# Edits to a minibinder against a Bacillales thiol:disulfide oxidoreductase

A tryptophan marks the point where the greasy N-terminal helix of the target, a thiol:disulfide oxidoreductase from Bacillales, starts to give way to charged residues. The binder is a helical protein of 89 residues. All structures here are computed, and the outcomes are judged from those models rather than measured.

Target sequence: MKRWVLLTVLIGMVAWVMYDTFREQEDSYVIIDQGEEADEDFETGLSPGDQAPNFELETMSGETIRLSDYRGERVILNFWATWCPPCRAEMPDMQEIHEDADADVEIIAVNTTNSETSIENVEEFVDELQLTFPIPLDTSAEVANEYLVQVMPTTYFIDREGRVDRVAYGALNHDLFLQRVEEME

Starting binder: SPAMLLRLLMEAIEIVATGSKDKVRIRRLLRETREEIERVRREIRRRKVEIRKHTGPPRVRIRRAIRFAKRNLATAEMLEEIVIILLNQ

Modelled complex:
Amino acid sequence: MKRWVLLTVLIGMVAWVMYDTFREQEDSYVIIDQGEEADEDFETGLSPGDQAPNFELETMSGETIRLSDYRGERVILNFWATWCPPCRAEMPDMQEIHEDADADVEIIAVNTTNSETSIENVEEFVDELQLTFPIPLDTSAEVANEYLVQVMPTTYFIDREGRVDRVAYGALNHDLFLQRVEEME
Amino acid sequence: SPAMLLRLLMEAIEIVATGSKDKVRIRRLLRETREEIERVRREIRRRKVEIRKHTGPPRVRIRRAIRFAKRNLATAEMLEEIVIILLNQ
């Protein structure tokens, strides 16, 4: 092996490590909370390429979930209800994905709480299926209405920049969920 | 750690730049590189257990840390291959 080839590779590796370490420190902050003014209007909407509308909801445990906190992550945004059999059918697959650290995707499973007979039904559903991904409660229907949810389940696939990649109507299985996530690359 | 990885890379650079054939030094660098690889692998395993216990922003931070560690691991593994080449000259 020529010495100059090895030196070039090693110097490149040093440069990469330094660049990556510096970038990682910057990426630890969400882009919004830097005090910088946005120079451009965000095109908010539900079509592929649009910036997904932000929202803030509380879970049953009182934790606050904001979509904007997930920048840098691929997101499965799922809308569901306890009275929806196809929603129930896909929950074990979503739970498996949530537990798989290598799937490199985050799940937000918004319950359409205004459509539920009682919150106890949601609690029982979550407990029975042993769900551990976040379940924000859309008690006012504001988020479901903004996302034009008319079919249950509805799933938005959101890329690392917070943009809608695609929408799926109806239940998905484990392999199809992951295929859609990988296609966001 | 990125600091340790950088130290190992600089040592390899010095060995190559000076044309050193000191097998004791090169074997030490190989041993130290392998120790760092195992340390990073343990960190990744620990964080994969930790991430299952969290949701929301804390989980996002852990996932970022895992990705960062995996990139450092890949670089350390590439360095190991280079040091093996140096040892076998």

The binder's first helix and the later turns of its third lie along the target's N-terminal helix. Its second helix, the following loop and the early turns of the third face an acidic surface that includes target Glu73, Asp102, Asp104 and Glu106. Each variant is made from the running best and compared with it.

## p.Arg46Met

The p.Arg46Met edit is predicted to stabilize the complex, and the variant becomes the running best. Neither side chain at this position in the binder's second helix keeps contact with the target. Elsewhere, binder Pro57 gains packing against target Tyr70, while binder Thr55 loses its hydrogen bond to target Glu63 and its packing against Pro134. These shifts do not clearly explain the gain.

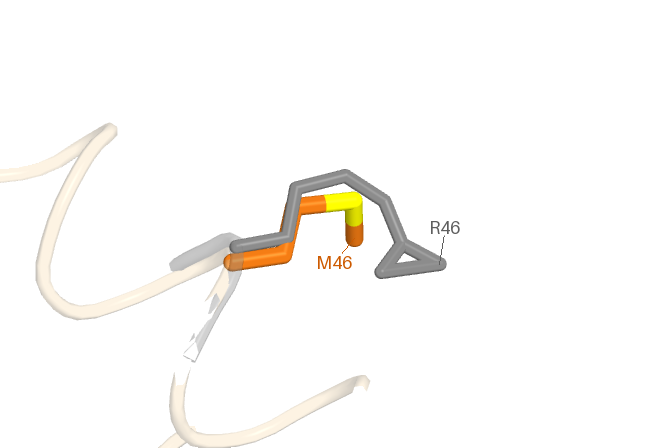
The p.Arg46Met edit, with the old side chain in gray and the new in orange; target residues, blue in the close-ups, are too distant to appear here. Only one of the repeated predictions is pictured each time, with dashes for its possible hydrogen bonds; the text follows the consensus of the predictions, so the two can differ.

## p.Asn72Gln

With p.Asn72Gln, predicted stability is essentially unchanged, and the edit is not kept. It lengthens an amide side chain in the binder's third helix by one methylene, but neither form engages the target.

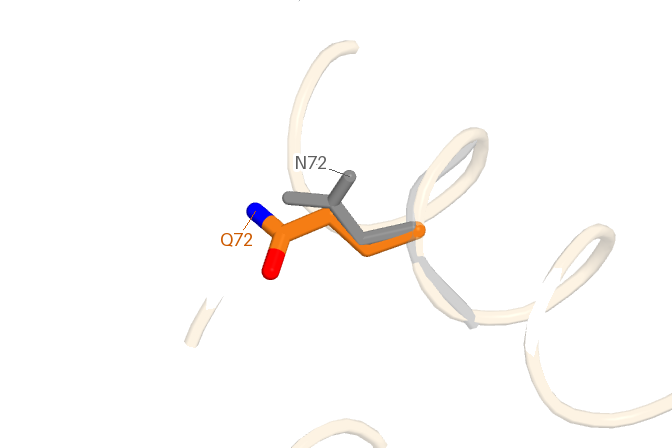
The p.Asn72Gln edit, with no target residue near enough to draw.

## p.Val16Ile

The p.Val16Ile variant is predicted to destabilize the complex and is set aside. In the binder's first helix, isoleucine meets the same target residues as valine: Arg3, Leu6 and Leu7. Binder Ile82 even gains contact with target Leu6. The contacts leave the loss unexplained, although valine may already fill the available space.

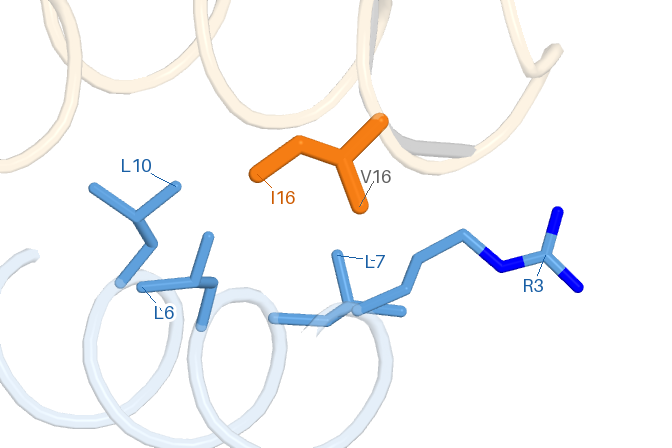
The p.Val16Ile edit beside target Arg3, Leu6, Leu7 and Leu10.

## p.Arg7Ala + p.Ser20Asp

Together, p.Arg7Ala + p.Ser20Asp are predicted to stabilize the complex, and both are carried forward. Binder position 7, in the first helix, and position 20, in the loop after it, make no lasting target contact before or after. The only new interaction is between binder Ala17 and target Leu7. The first helix may settle a little differently, but neither edit can be credited separately.

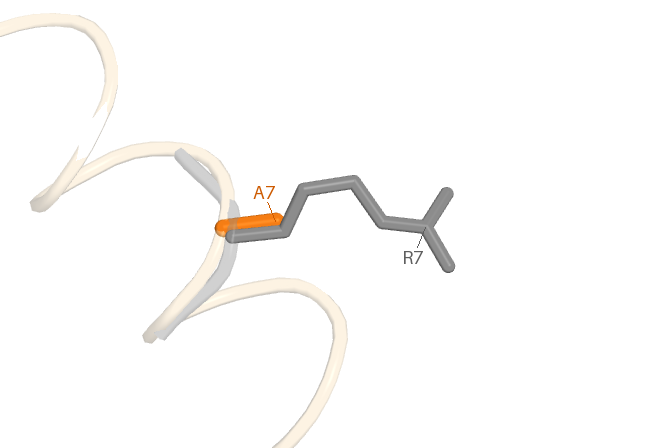
The p.Arg7Ala edit, with no target residue within drawing range.

## p.Arg59Gln

A large destabilization of the complex is predicted for p.Arg59Gln, which is discarded. Early in the binder's third helix, Arg59 lies against target His98 and Glu106, donating a hydrogen bond to the backbone of the former and forming a salt bridge with the latter. The shorter, neutral glutamine only grazes His98.

Binder Arg63 picks up the bond to the His98 backbone but gives up contacts with target Glu73, Ala101 and Asp104. The arginine's reach and charge therefore seem to support its neighbor's contacts as well as its own.

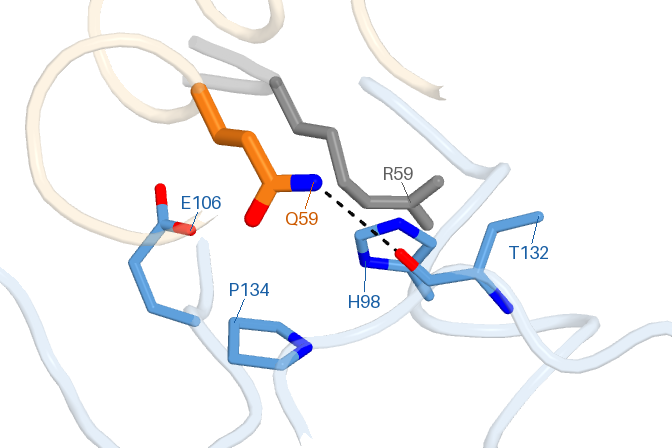
The p.Arg59Gln edit with target His98, Glu106, Thr132 and Pro134.

## p.Leu5Glu

The p.Leu5Glu edit leaves predicted stability about the same and is not retained. Near the start of the binder's first helix, leucine rests against target Val17, whereas glutamate merely brushes it. Binder Thr75 also loses contact with target Met13. This edge of the hydrophobic patch appears to contribute little.

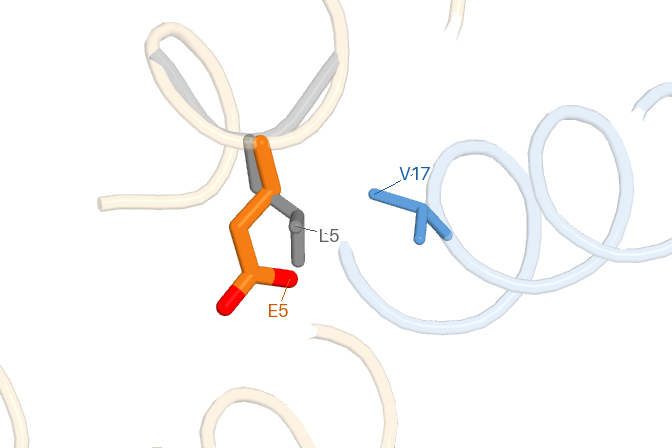
The p.Leu5Glu edit next to target Val17.

## p.Arg67Trp + p.Met78Glu

The pair p.Arg67Trp + p.Met78Glu is predicted to destabilize the complex strongly, and neither edit is kept. Both lie in the binder's third helix. Despite the like charge of nearby target Arg160, Arg67 forms salt bridges with target Glu73 and Asp104 and a hydrogen bond to the Gly72 backbone. Tryptophan lies against target Asp102 and Asp104 but cannot balance their charge.

At binder position 78, methionine's packing against target Met13 dwindles to a marginal contact with glutamate. Either the lost ion pairs or the weaker nonpolar contact could account for the result.

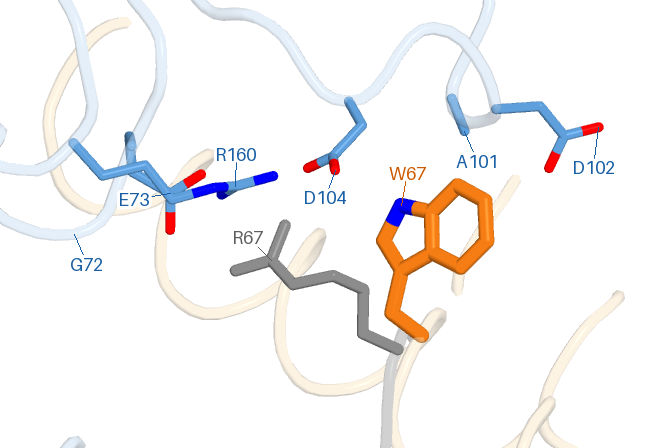
The p.Arg67Trp edit among target Gly72, Glu73, Ala101, Asp102, Asp104 and Arg160.

## p.Arg71Val + p.Met78Ala

Combining p.Arg71Val + p.Met78Ala is predicted to destabilize the complex by a wide margin, so the running best stands. Midway along the binder's third helix, Arg71 forms salt bridges with target Asp20 and Glu24, although target Arg23 is also close. Valine trades these for nonpolar contact with target Trp16. Alanine at binder position 78 scarcely reaches target Met13.

Both variants that replace Met78 also remove a salt-bridging arginine, so the methionine's own contribution remains unresolved.

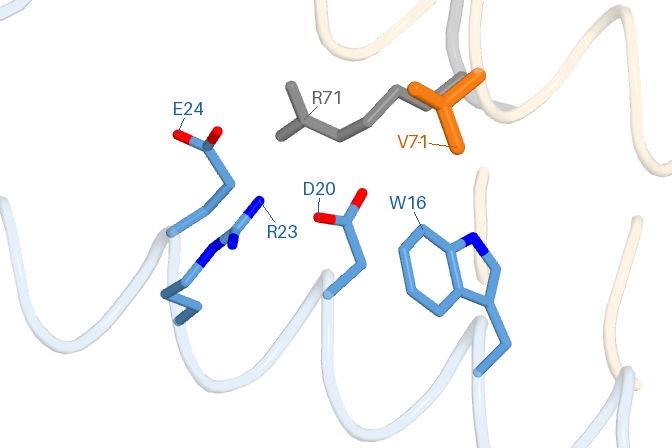
The p.Arg71Val edit facing target Trp16, Asp20, Arg23 and Glu24.

## p.Ile82Leu

No appreciable change in stability is predicted for p.Ile82Leu, and isoleucine stays. Late in the binder's third helix, leucine keeps the contact with target Leu10 and adds Leu6. Binder Gln89 gains a hydrogen bond to the backbone of target Met1, while binder Ala17 loses target Leu7. Either isomer seems to suit this leucine-rich surface.

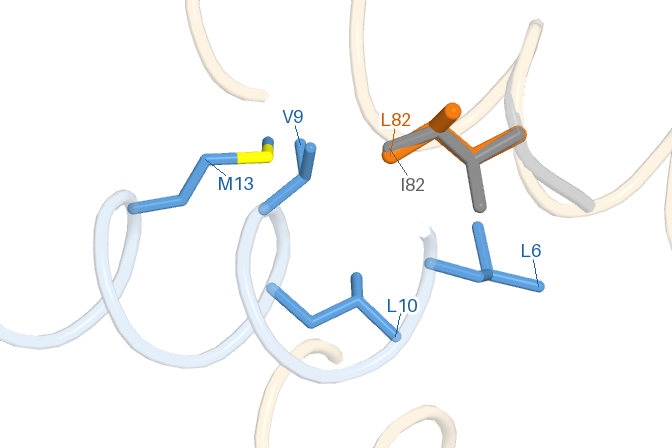
The p.Ile82Leu edit with target Leu6, Val9, Leu10 and Met13.

## p.Gly19Phe

The p.Gly19Phe variant is predicted to be about as stable as the running best and is not adopted. In the loop after the binder's first helix, glycine lies at the fringe of target Arg3, and phenylalanine makes fuller contact. However, binder Val16 loses its backbone hydrogen bond to Arg3, and binder Ala17 parts from target Leu7. These gains and losses may cancel.

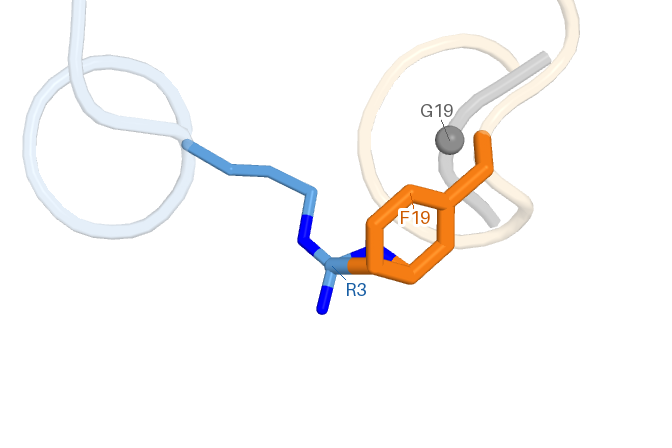
The p.Gly19Phe edit alongside target Arg3.

## p.Gly56Asp

Introducing p.Gly56Asp is predicted to destabilize the complex severely, and the edit is dropped. In the loop leading into the binder's third helix, glycine skims target Glu63, Tyr70 and Pro134; aspartate holds no contact with the target. Binder Arg59 also loses its packing against target Glu106, and binder Arg67 its hydrogen bond to target Gly72.

The loop may need glycine's small size or backbone freedom, and a carboxylate could be repelled by this acidic surface.

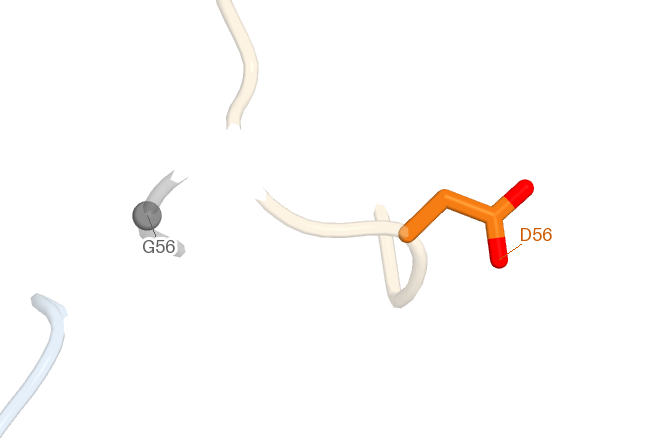
The p.Gly56Asp edit, with the old binder laid onto the new pose and no target residue close enough to show.

## p.Arg59His

The p.Arg59His edit is predicted to destabilize the complex greatly, and arginine is retained. Histidine still lies against target His98 and Glu106, but the salt bridge to Glu106 becomes a hydrogen bond and the bond to the His98 backbone disappears. Binder Arg63 also loses its salt bridge with target Asp104.

Histidine is shorter than arginine and mostly uncharged at neutral pH. Taken with the glutamine variant, this suggests that polarity alone is insufficient and that the position needs a long, positively charged side chain.

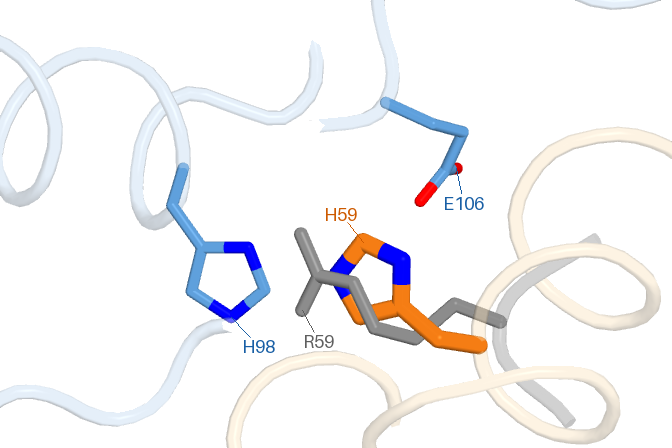
The p.Arg59His edit with target His98 and Glu106.

## p.Val24Pro + p.Thr55Gly

Jointly, p.Val24Pro + p.Thr55Gly are predicted to destabilize the complex and are not carried forward. Position 24, in the binder's second helix, is out of contact with the target in both forms. In the binder's loop, Thr55 lightly touches target Glu63, His98 and Thr132; glycine does likewise and also nears Pro134. Binder Arg67 loses its hydrogen bond to target Gly72.

Proline can disturb a helix and glycine can loosen a loop, but the contacts do not identify the cause.

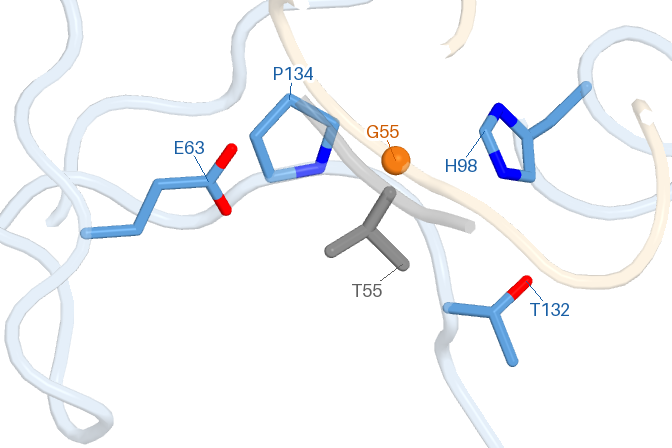
The p.Thr55Gly edit near target Glu63, His98, Thr132 and Pro134.

## p.Ile51Leu

The p.Ile51Leu variant is predicted to stabilize the complex and becomes the running best. Toward the end of the binder's second helix, isoleucine only brushes target Ala101 and Glu106, whereas leucine settles against Ala101. Leucine branches one carbon farther from the backbone, which plausibly helps it cover this small nonpolar spot amid acidic residues. It also generally suits a helix better.

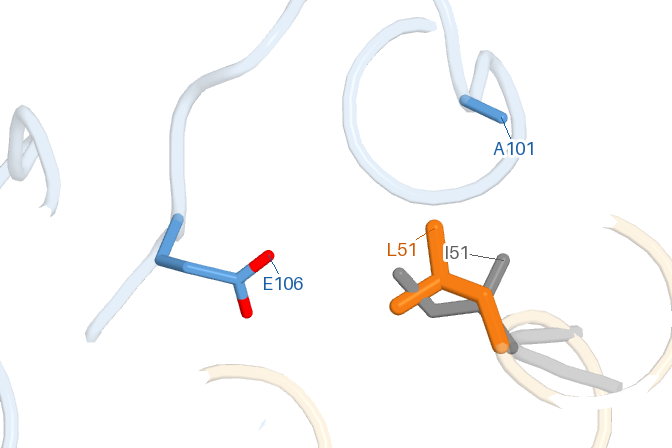
The p.Ile51Leu edit beside target Ala101 and Glu106.

## p.Val60Ile

Destabilization of the complex is predicted for p.Val60Ile, so valine remains. Early in the binder's third helix, both side chains lie against target Tyr70 and Glu73. The unchanged contacts offer no explanation, though the extra carbon may crowd a close fit.

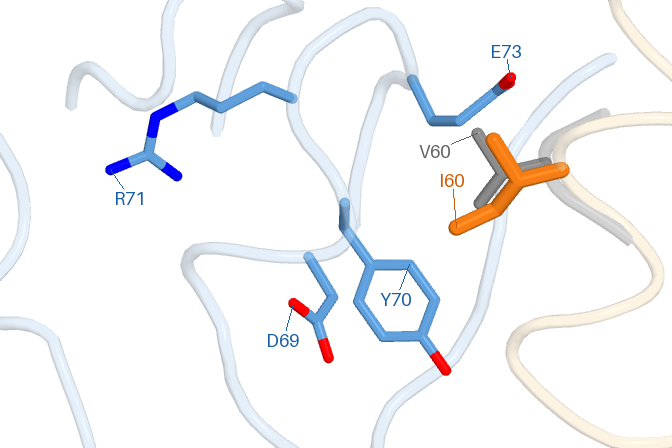
The p.Val60Ile edit with target Asp69, Tyr70, Arg71 and Glu73.

## p.Ile13Leu

The p.Ile13Leu edit is predicted to be neutral for the complex and is not kept. In the binder's first helix, leucine preserves the contacts with target Leu10 and Ile11 and adds Leu7. Other packing is redistributed: binder Val16, for example, exchanges target Arg3 for Leu10. The hydrophobic surface appears to accommodate either arrangement.

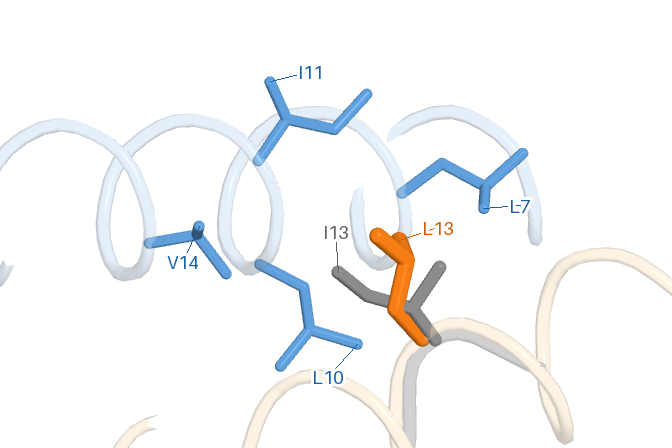
The p.Ile13Leu edit against target Leu7, Leu10, Ile11 and Val14.

## p.Leu9Ile

Predicted stability hardly moves with p.Leu9Ile, and the running best is unchanged. One turn earlier in the same binder helix, isoleucine keeps leucine's contacts with target Met13 and Val14 and also reaches Leu10. An extra neighbor evidently need not improve an already nonpolar contact.

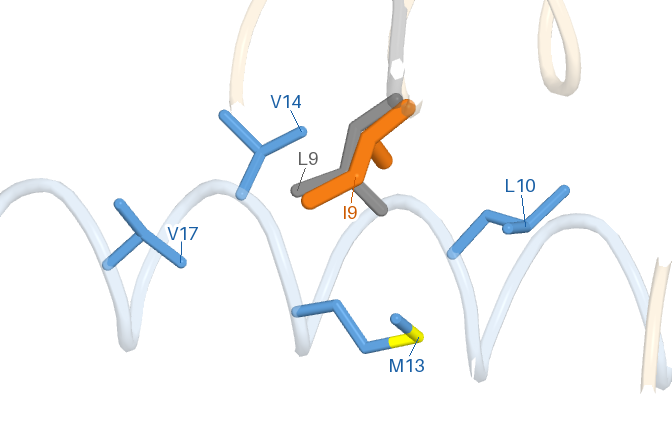
The p.Leu9Ile edit with target Leu10, Met13, Val14 and Val17.

## The final design and the target's preferences

The overall best design carries p.Arg7Ala + p.Ser20Asp + p.Arg46Met + p.Ile51Leu. Its interface is modelled with confidence, and the complex is predicted to be far more stable than the starting one.

Final binder: SPAMLLALLMEAIEIVATGDKDKVRIRRLLRETREEIERVRREIRMRKVELRKHTGPPRVRIRRAIRFAKRNLATAEMLEEIVIILLNQ

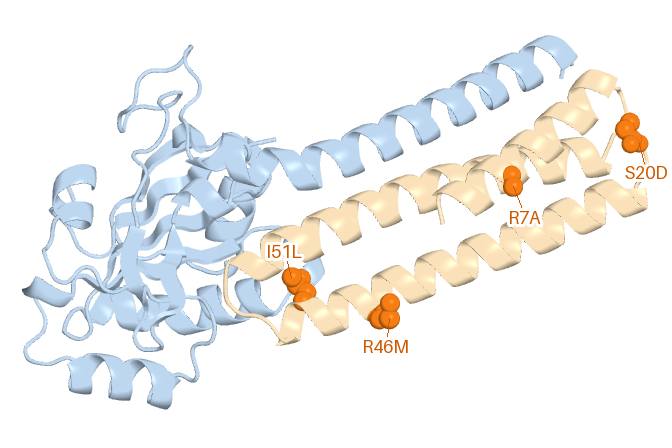
The final complex, with the target in pale blue, the binder in pale orange and the side chains that differ from the start as orange spheres.

On the target's acidic surface, the predictions favor long, positively charged side chains. The clearest case is binder Arg59, which joins target Glu106 to the His98 backbone. Binder Arg63 pairs with target Asp104 and Glu106, Arg67 with Glu73 and Asp104, and Arg71 with Asp20 and Glu24. Support for these is less direct, because Arg63 is never edited and the other two are replaced only alongside Met78.

Along the target's N-terminal helix, the models favor aliphatic side chains. Binder positions 9, 13 and 82 accept leucine or isoleucine, and peripheral position 5 tolerates glutamate. Shape appears to matter more at binder positions 16 and 60, which prefer valine to isoleucine, and at position 51, where leucine covers target Ala101.

The predictions argue against shortening or neutralizing the interface arginines, enlarging those two valines, or putting an acid in place of binder Gly56. They favor keeping the charged network intact while refining the fit around it, including at positions that do not touch the target.